# Supplementary Note: Sequential Mutants of a Minibinder Against an F5/8 Type C Domain-Containing Protein

The target is an F5/8 type C domain-containing protein from a marine sediment metagenome, and the sequence shown may be one domain of it. The binder is an 86-residue minibinder.

Target sequence: MAVRAYGRSLATYNSWVTLTSYVLTNRVIPTTYNGKSYECTTAGTSGLDEPTWNTELDSTIDDGTIVWTCQDYESIPAALTVMLDTSGQGNPPLKDVWVKSDSPAEAEFIIEGSYDGENWRRLDEMSLPHSSGRDNRHKGLENAYRFIRVSTETVASNEIEIVAGG

Starting binder sequence: SPPGPPPIKILQINQVSPDKEPGEYLVVQLVEDEEGRRYEVRARVRIGGDEPELSVPEELAASLTDDDVRMISAEAKEDVAEFRAR

Computed backbone of the complex, before any changes:
Amino acid sequence: MAVRAYGRSLATYNSWVTLTSYVLTNRVIPTTYNGKSYECTTAGTSGLDEPTWNTELDSTIDDGTIVWTCQDYESIPAALTVMLDTSGQGNPPLKDVWVKSDSPAEAEFIIEGSYDGENWRRLDEMSLPHSSGRDNRHKGLENAYRFIRVSTETVASNEIEIVAGG
Amino acid sequence: SPPGPPPIKILQINQVSPDKEPGEYLVVQLVEDEEGRRYEVRARVRIGGDEPELSVPEELAASLTDDDVRMISAEAKEDVAEFRAR
């Protein structure tokens, strides 16, 4: 039986606040979520009343002296680290590992192993995504480690899934 | 003006996996409080069951609102549903 772990970024933007200073590139979401985020493309101070948010991508909204530009709401990519404890479910030693990831940009994923969860050895690395969208890569390990950890060295990943099997 | 720190956030899901009992799943969330301190919150989710059982570190529990608990629980249920669909 394979053992799996899954992790993902859930980082989110702050809600719009009345009479608040915003600078270029700041992003907010409406106080009642509508599926979009809004990027500050003209710095200023937000208005007293929350603006009426449109949802057409790249449209602009005036708000006090600020201009917002509508963007898709996506989880903020993060430097993710996902850990799998392979001793769960009474499994035998596991040496086959699959890493699945969905990343908005090319990144290097580091695969590490540990016997104790404190001392880690770098086992391999791989570049993902291999193509646009989700990718899935296999690695055969020389040794069976109790703990397997996959991380990004840079901010690039929305999610990571680790599967270990025998 | 006196802006408060951001509210409690779920930064990422560190683990979704089956637990020991059929239909039970463990979800581990990385949660950040208003002061930037980070905690692992564990949720045991049972398919078709009541609300998730949460294990919250004592320091974080003292500052959670009912809305925070609902957010953590709802996210855990959604993550299990997504995991099962994969």
């Amino acid at each position: 039986m394979a053992v799996r772990a899954y992790g993902r970024s859930l980082a989110t933007y702050n809600s719009w606040v009345t009479l608040t200073s915003y600078v270029l590139t700041n992003r907010v979401i409406p106080t009642t979520y509508n599926g979009k985020s809004y990027e500050c493309t003209t710095a200023g101070t937000s208005g007293l009343d929350e603006p009426t948010w449109n949802t057409e991508l790249d449209s602009t909204i005036d708000d006090g002296t600020i201009v917002w530009t509508c963007q898709d709401y996506e989880s903020i990519p993060a430097a993710l680290t996902v850990m799998l404890d392979t001793s769960g479910q009474g499994n035998p030693p596991l040496k086959d590992v699959w890493v699945k990831s969905d990343s908005p940009a090319e990144a290097e994923f580091i695969i590490e192993g540990s016997y104790d969860g404190e001392n880690w050895r770098r086992l391999d690395e791989m570049s993902l995504p291999h193509s646009s969208g989700r990718d899935n890569r296999h690695k055969g390990l020389e040794n069976a480690y109790r703990f397997i950890r996959v991380s990004t060295e840079t901010v690039a990943s929305n999610e990571i899934e680790i599967v270990a099997g025998g | 003006s006196p802006p408060g720190p951001p509210p409690i956030k779920i930064l990422q899901i560190n683990q979704v996996s089956p637990d020991k009992e059929p239909g039970e799943y463990l979800v581990v969330q990385l949660v950040e409080d208003e002061e930037g301190r980070r905690y692992e919150v564990r949720a045991r989710v049972r398919i078709g069951g009541d609300e998730p059982e949460l294990s919250v570190p004592e320091e974080l529990a003292a500052s959670l609102t009912d809305d925070d608990v609902r957010m953590i629980s709802a996210e855990a249920k959604e993550d299990v549903a997504e995991f099962r669909a994969r």

Structures and binding outcomes alike are calculated here; none is measured.

The site on the target centres on the strand running from Arg4 to Leu10, with a second strand, Leu80 to Asp85, also contributing. Loops around Ala11 to Val17 and Ile29 to Gly35 border it. The surface is mixed: Tyr6, Tyr33 and Tyr73 offer aromatic faces, Leu10 and Ile29 are greasy, Arg4, Arg8 and Arg146 are positive, and Asp85, Glu159 and Glu161 are negative. The exposed backbone of the strands can also pair with a strand from a binder.

Each mutant is built on the running best, the most favorably predicted design so far. A swap is carried forward only if its mutant replaces that design.

## 1. p.Ile10Lys with p.Gln12Glu

Both swaps lie in the binder's first strand. The starting design has no confidently predicted complex, so what Ile10 and Gln12 touch cannot be said. The first swap trades a hydrophobic side chain for a positive one, the second a neutral polar side chain for a negative one.

The binder bearing p.Ile10Lys and p.Gln12Glu is predicted to engage the target less tightly than the running best does, so the starting design stays. The mutant has no reliable complex either, so contacts explain nothing, and the two effects cannot be separated.

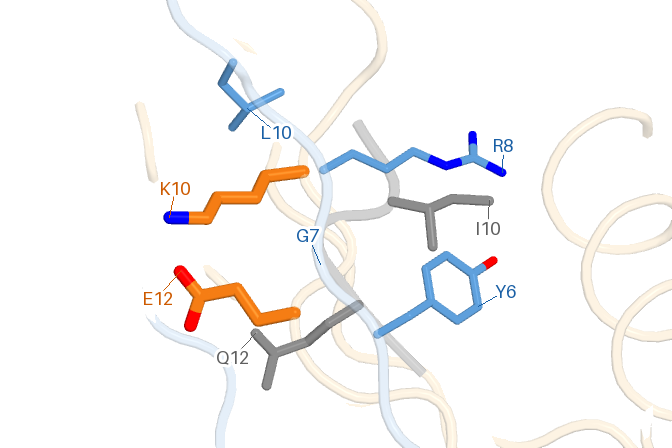
Close-up of p.Ile10Lys and p.Gln12Glu near target Tyr6, Gly7, Arg8 and Leu10, with the old side chains in gray, the new ones in orange, the target's residues in blue, and the old binder laid onto the new pose. Here and below, any dashes link polar atoms that lie close in one sampled model; the discussion ignores those that don't recur across predictions.

## 2. p.Arg86Trp

Arg86 is the last residue of the binder, in a loop. Its partners in the running best are unknown for the same reason as before. The swap exchanges a positive charge for a large aromatic ring.

Computed p.Arg86Trp vs. the running best: predicted outcome flat for binding. The swap is not carried forward. No dependable contacts emerge for Trp86, and the data do not show why so large a chemical change leaves the prediction level.

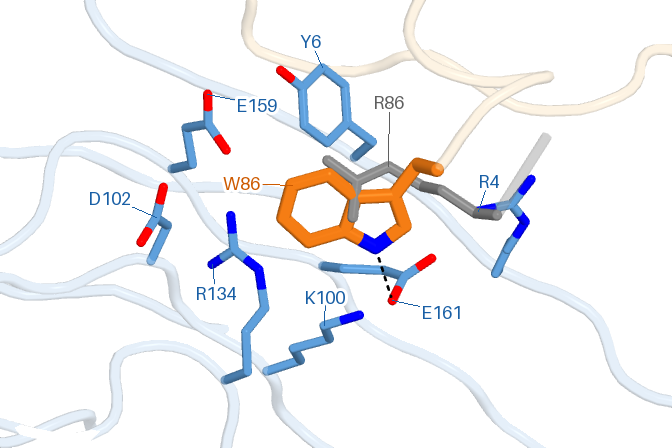
Close-up of p.Arg86Trp near target Arg4, Tyr6, Lys100, Asp102, Arg134, Glu159 and Glu161.

## 3. p.Val16Ala

Val16 sits in the first strand, and its contacts in the running best are still undefined. Alanine keeps the nonpolar character but removes much of the side chain's bulk.

It is through p.Val16Ala that the binder is modified, and its predicted affinity for the target falls. The running best is unchanged. With no confident complex on either side of the comparison, the lost bulk is only a possible reason.

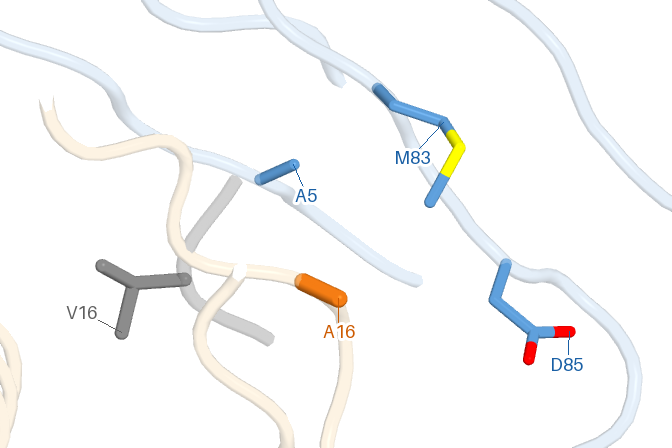
Close-up of p.Val16Ala near target Ala5, Met83 and Asp85, with the old binder laid onto the new pose.

## 4. p.Ile10Tyr with p.Gln12Trp

Positions 10 and 12 are changed together again, this time to aromatic residues. The contacts of Ile10 and Gln12 remain unresolved in the running best.

The binder carrying p.Ile10Tyr and p.Gln12Trp is expected to engage the target less tightly than the running best does, and neither swap is kept. No confident complex appears, so the result has no contact-based explanation and cannot be assigned to one position.

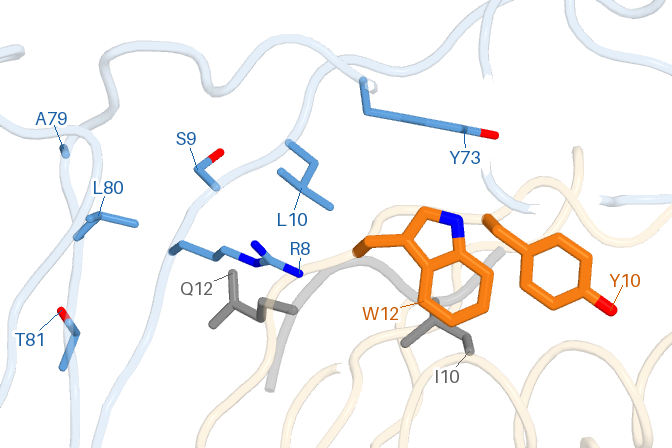
Close-up of p.Ile10Tyr and p.Gln12Trp near target Arg8, Ser9, Leu10, Tyr73, Ala79, Leu80 and Thr81.

## 5. p.Phe83Tyr

Phe83 lies toward the end of the binder's second helix, and its contacts are not defined in the running best. Tyrosine retains the aromatic ring and adds a hydroxyl group.

Computed p.Phe83Tyr vs. the running best: predicted outcome positive for binding. The mutant becomes the running best, and Tyr83 is carried forward. A confident complex now appears. The backbone of Tyr83 hydrogen-bonds to target Arg4, its side chain hydrogen-bonds to the backbone of Arg4, and the residue packs against Arg4 and Tyr6. The added hydroxyl plausibly helps by supplying a polar group that phenylalanine lacks.

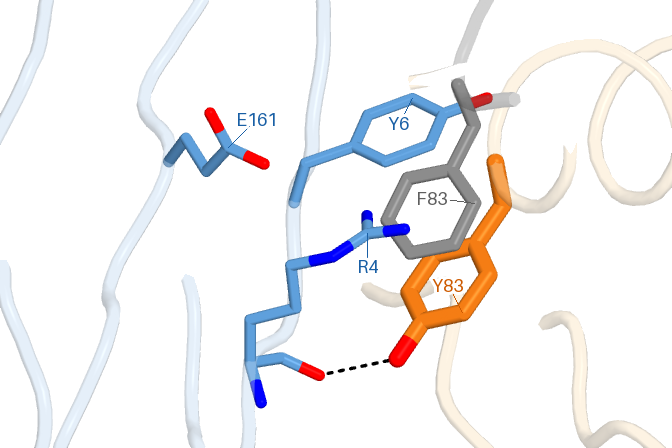
Close-up of p.Phe83Tyr near target Arg4, Tyr6 and Glu161.

## 6. p.Glu75Leu

Glu75 is in the second helix. In the running best it forms a salt bridge with target Arg8 and packs against target Leu10. Leucine gives up the charge for a hydrophobic side chain.

It is through p.Glu75Leu that the binder is modified, and its predicted affinity for the target rises. Leu75 is carried forward in the new running best. It now rests against target Tyr33, where binder Met71 also makes contact. Binder Lys9 gains packing on Thr12 and Gln12 on Ser9, while binder Glu82 no longer sits near the like-charged Glu159. A likely reason is that a hydrophobic side chain suits the aromatic Tyr33, enough to offset the lost salt bridge.

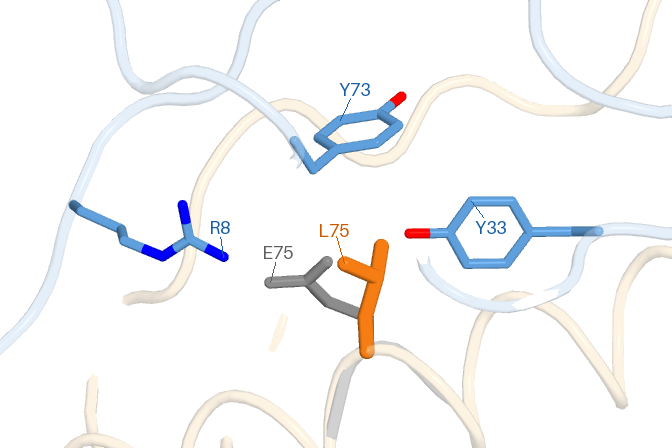
Close-up of p.Glu75Leu near target Arg8, Tyr33 and Tyr73, with the old binder laid onto the new pose.

## 7. p.Asn14Ser

Asn14, in the first strand, pairs backbone to backbone with target Met83. Serine is also polar, but smaller.

The binder bearing p.Asn14Ser is predicted to engage the target far less tightly than the running best does, so Asn14 stays. The confident complex is lost. The only listed contact of Asn14 runs through its backbone, which serine also has, so the contacts do not account for so large a drop.

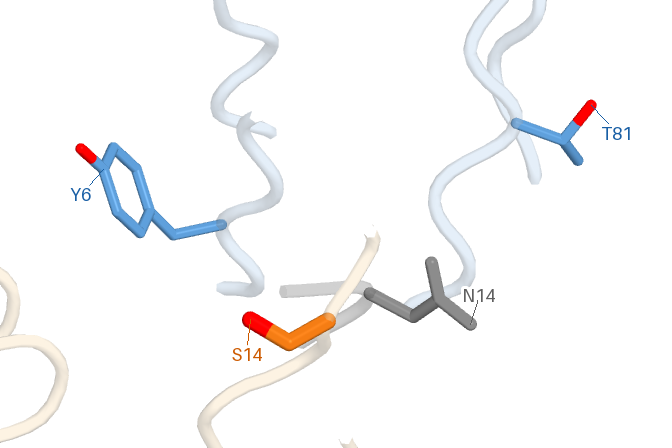
Close-up of p.Asn14Ser near target Tyr6 and Thr81.

## 8. p.Ile10Glu

Ile10 can now be placed: it packs against target Leu10. The swap puts a negative charge at this strand position, with no second change alongside.

Computed p.Ile10Glu vs. the running best: predicted outcome strongly negative for binding. Ile10 is retained. No confident complex survives. The probable reason is that a charged side chain is a poor match for the hydrophobic Leu10.

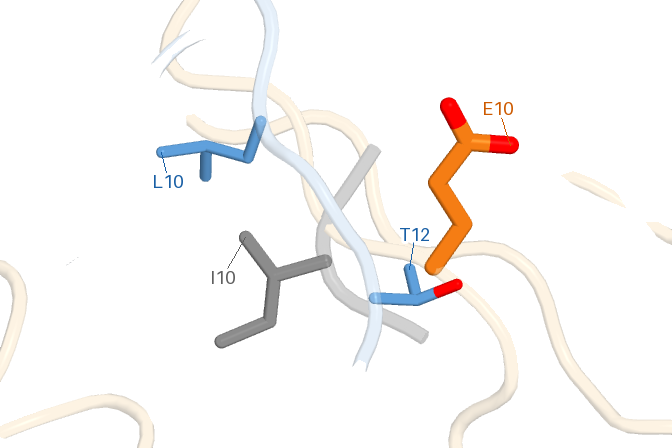
Close-up of p.Ile10Glu near target Leu10 and Thr12, with the mutant laid onto the earlier design's pose.

## 9. p.Val16Ala, on the newer background

The swap from mutant 3 returns, now in a binder carrying Tyr83 and Leu75. Here Val16 pairs with target Tyr6 through the backbone and also packs against it.

It is through p.Val16Ala that the binder is modified, and its computed affinity for the target falls. Val16 stays. Ala16 makes only slight contact with Arg4, Ala5 and Met83. Binder Gln15 takes over the pairing and packing with Tyr6, and Ala74 packs against Asn34, but Ile10 loses Leu10, Asn14 loses its pairing with Met83, and Ser17 loses Ala5. Alanine's smaller size probably leaves too little side chain to hold the original arrangement.

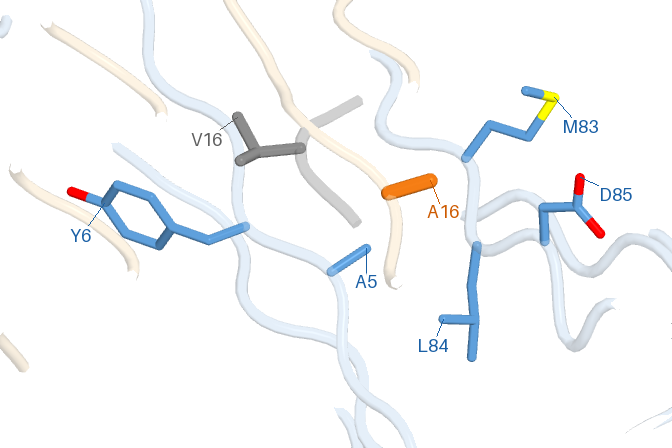
Close-up of p.Val16Ala near target Ala5, Tyr6, Met83, Leu84 and Asp85.

## 10. p.Ile13Met

Ile13 is another first-strand residue. Its backbone pairs with that of target Arg8, and it packs against Arg8 and Leu10. Methionine is also hydrophobic, but unbranched and more flexible.

The binder with p.Ile13Met is modelled as engaging the target far less tightly than the running best does, and Ile13 is kept. The confident complex disappears. Since both residues are hydrophobic, side-chain shape may matter here, though no contacts remain to test that idea.

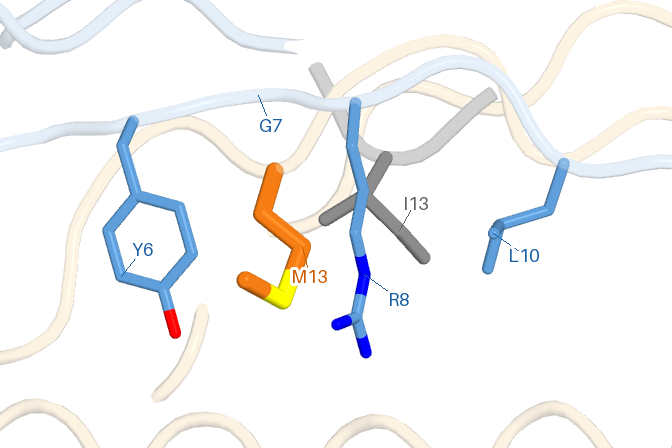
Close-up of p.Ile13Met near target Tyr6, Gly7, Arg8 and Leu10.

## 11. p.Met71Tyr

Met71, in the second helix, packs against target Tyr33. Tyrosine brings an aromatic ring and a hydroxyl group.

Computed p.Met71Tyr vs. the running best: predicted outcome flat for binding. Met71 remains in the running best. Tyr71 has no steady contact with the target, and binder Lys9, Gln12 and Ala74 lose their packing on Thr12, Ser9 and Tyr33, respectively. These losses would suggest a weaker design, so the contacts do not explain the level result.

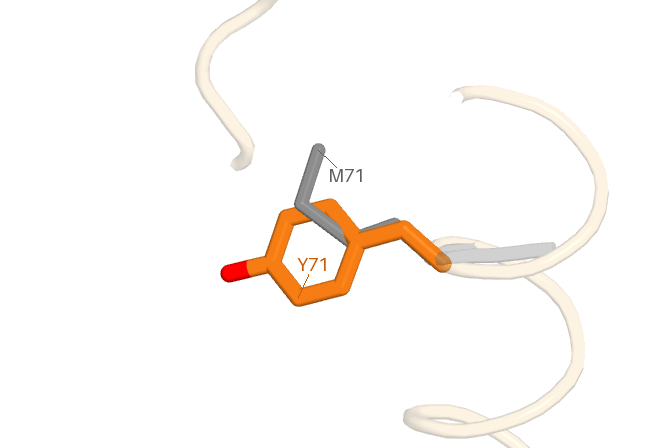
Close-up of p.Met71Tyr with the old binder laid onto the new pose and no target residue near enough to be drawn.

## 12. p.Asn14Trp with p.Met71Phe

One swap is in the first strand, the other in the second helix. Asn14 pairs with the backbone of target Met83, and Met71 packs against Tyr33. Both positions receive aromatic residues.

It is through p.Asn14Trp and p.Met71Phe that the binder is modified, and its predicted affinity for the target rises by a large margin. Both swaps enter the new running best. Trp14 keeps the backbone pairing with Met83, while Phe71 packs against Ile29, Tyr33 and Tyr73. Binder Glu78 gains packing on Tyr33 and Glu82 on Tyr6. On the other side of the ledger, Arg86 loses a salt bridge with Glu161, and Lys20 comes near the like-charged Arg146. The wider aromatic and hydrophobic contact of Phe71 may contribute, but this pair cannot show how much either swap adds.

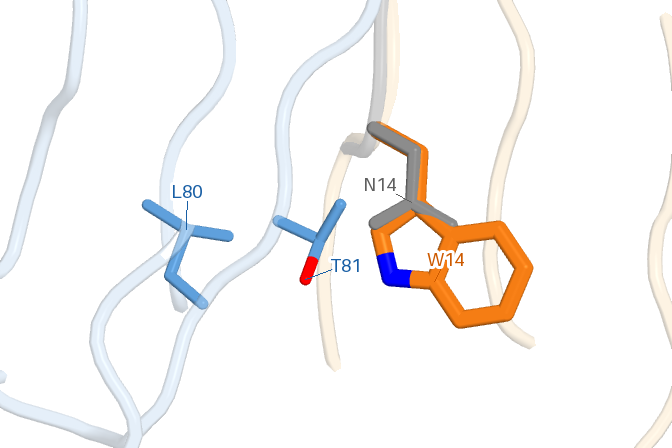
Close-up of p.Asn14Trp near target Leu80 and Thr81.

## 13. p.Glu82Ser

Glu82, in the second helix, packs against target Tyr6. Serine is shorter and carries no charge.

The binder bearing p.Glu82Ser is predicted to engage the target about as tightly as the running best does, and Glu82 is retained. Ser82 only grazes Tyr6. Binder Arg86 moves near the like-charged Arg4, whereas Lys20 no longer sits close to Arg146. The packing by Glu82 therefore seems to matter little to the prediction.

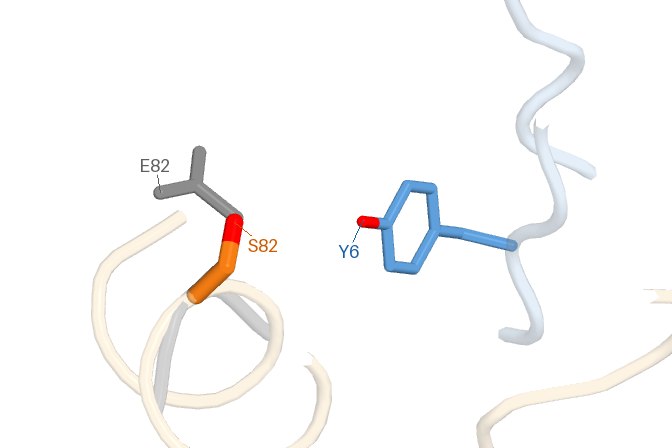
Close-up of p.Glu82Ser near target Tyr6.

## 14. p.Pro18Asn with p.Ala74Ser

Pro18, at the end of the first strand, makes only marginal contact with target Arg4 and Gln89. Ala74, in the second helix, packs against Tyr33. Both swaps introduce polar side chains.

Computed p.Pro18Asn and p.Ala74Ser vs. the running best: predicted outcome negative for binding. Neither is carried forward. Asn18 gains a side-chain hydrogen bond to the backbone of Gln89, packing on that residue and a hydrogen bond to Asn91, while Ser74 scarcely meets Tyr33 and Gly35. The pose also shifts. Gln15, Ser17 and Asp19 of the binder now pair with Tyr6, Arg4 and Ala2, while Trp14 and Val16 lose their pairings with Met83 and Tyr6, and Gln15 loses its packing on Met83. New hydrogen bonds evidently do not guarantee a better prediction, and the pair leaves the responsible swap unresolved.

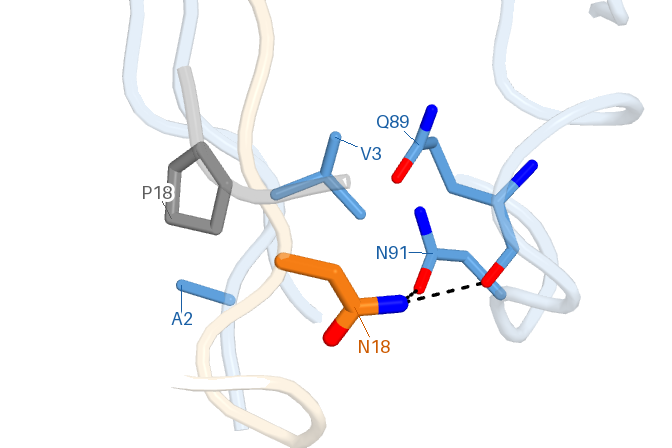
Close-up of p.Pro18Asn near target Ala2, Val3, Gln89 and Asn91, with the old binder laid onto the new pose.

## 15. p.Phe71Met

This swap restores methionine at position 71 while leaving Trp14 in place. Phe71 packs against target Ile29, Tyr33 and Tyr73.

It is through p.Phe71Met that the binder is modified, and its expected affinity for the target falls. Phe71 stays. Met71 retains only Tyr33, and binder Glu78 loses both its hydrogen bond to and its packing on that tyrosine. The loss of the aromatic ring likely matters among these aromatic neighbors. With Trp14 present, the result isolates a predicted benefit of Phe71 over methionine.

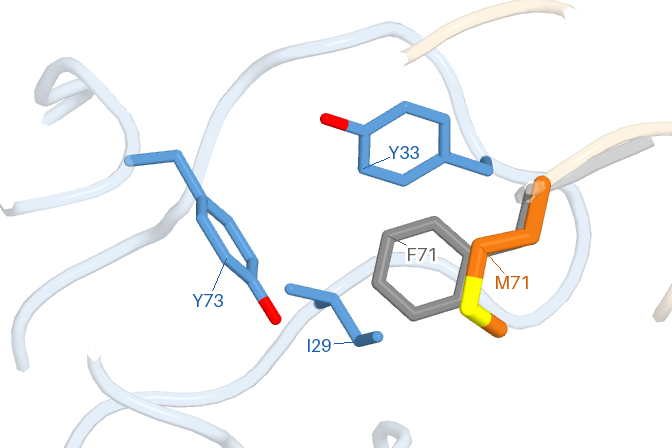
Close-up of p.Phe71Met near target Ile29, Tyr33 and Tyr73.

## 16. p.Phe71Met with p.Ala74Ser

The previous swap is now joined by serine at position 74. In the running best, Phe71 touches Ile29, Tyr33 and Tyr73, and Ala74 packs against Tyr33.

The binder carrying p.Phe71Met and p.Ala74Ser is predicted to engage the target less tightly than the running best does, which remains in place. Met71 keeps only Tyr33, and Ser74 lightly touches Asn34 and Gly35. Binder Glu78 loses Tyr33, gains a salt bridge with Lys36 and lies near the like-charged Asp72, while Ile13 gains packing on Gly7. Reduced nonpolar contact with Tyr33 is a plausible cause, but this pair does not isolate the serine.

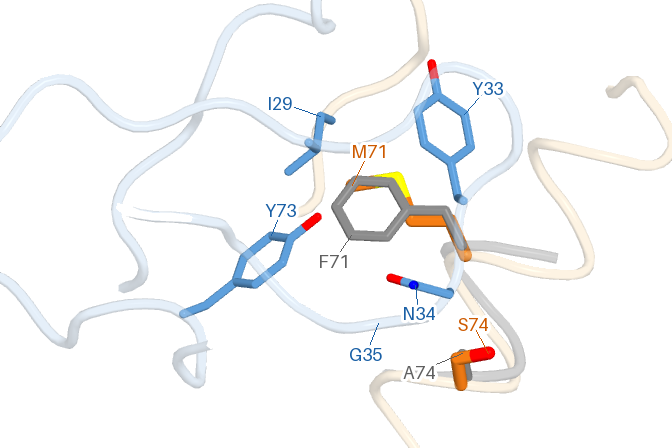
Close-up of p.Phe71Met and p.Ala74Ser near target Ile29, Tyr33, Asn34, Gly35 and Tyr73.

## 17. p.Ala74Ser

Serine at position 74 is now tested alone. Ala74 packs against target Tyr33, and the swap adds a small polar group.

Computed p.Ala74Ser vs. the running best: predicted outcome negative for binding. Ala74 is retained. Ser74 still packs against Tyr33, but binder Glu78 loses its hydrogen bond to and packing on that residue, and Glu82 loses its packing on Tyr6. Serine's greater polarity may suit this spot beside Tyr33 less well.

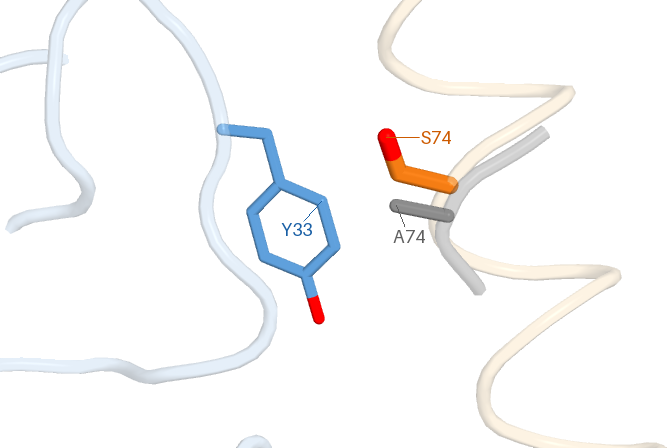
Close-up of p.Ala74Ser near target Tyr33.

## The overall best design

The best design is mutant 12, which carries p.Phe83Tyr, p.Glu75Leu, p.Asn14Trp and p.Met71Phe. It is predicted to bind far better than the starting design, in a confidently modelled complex.

Final binder sequence: SPPGPPPIKILQIWQVSPDKEPGEYLVVQLVEDEEGRRYEVRARVRIGGDEPELSVPEELAASLTDDDVRFISALAKEDVAEYRAR

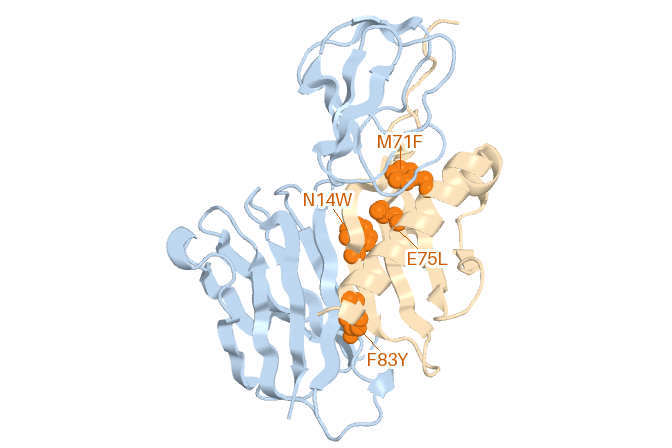
The whole final complex, with the target in pale blue, the binder in pale orange and the side chains that differ from the start as orange spheres.

## What this target wants from a binder

The predictions favor a first strand that pairs with the target's Arg4 to Leu10 strand and keeps its hydrophobic residues. Ile10 meets target Leu10, and glutamate there is strongly disfavored; lysine and tyrosine also fare worse, though only in pairs with changes at Gln12. Ile13 is best left alone, since even methionine is costly. Val16 is favored over alanine on both backgrounds tested. At position 14, serine is much worse than asparagine, while tryptophan belongs to the strongest design but is never tested apart from Phe71.

On the second helix, the predictions favor a nonpolar patch facing Tyr33: Leu75 over glutamate, Ala74 over serine, and Phe71 over methionine once Trp14 is present. An aromatic ring alone is not enough at position 71, because tyrosine merely matches methionine on the earlier background. Tyr83 is favored over phenylalanine, with its hydrogen bonds to Arg4.

Polar side chains still have a place around this patch. In the final model, binder Asp79 bonds to Tyr6 and forms a salt bridge with Arg8, Glu78 bonds to Tyr33, Asp67 bonds to Thr32, and Arg86 forms a salt bridge with Glu159. Of these, only position 86 is varied, and tryptophan there is neutral on the starting background. Position 82 tolerates serine, which makes it a freer choice. Pro18 is never changed alone, so its importance stays open.

The predictions advise against placing charge opposite Leu10, trimming Val16, or adding polarity at position 74. They also caution against judging a swap by its new hydrogen bonds alone.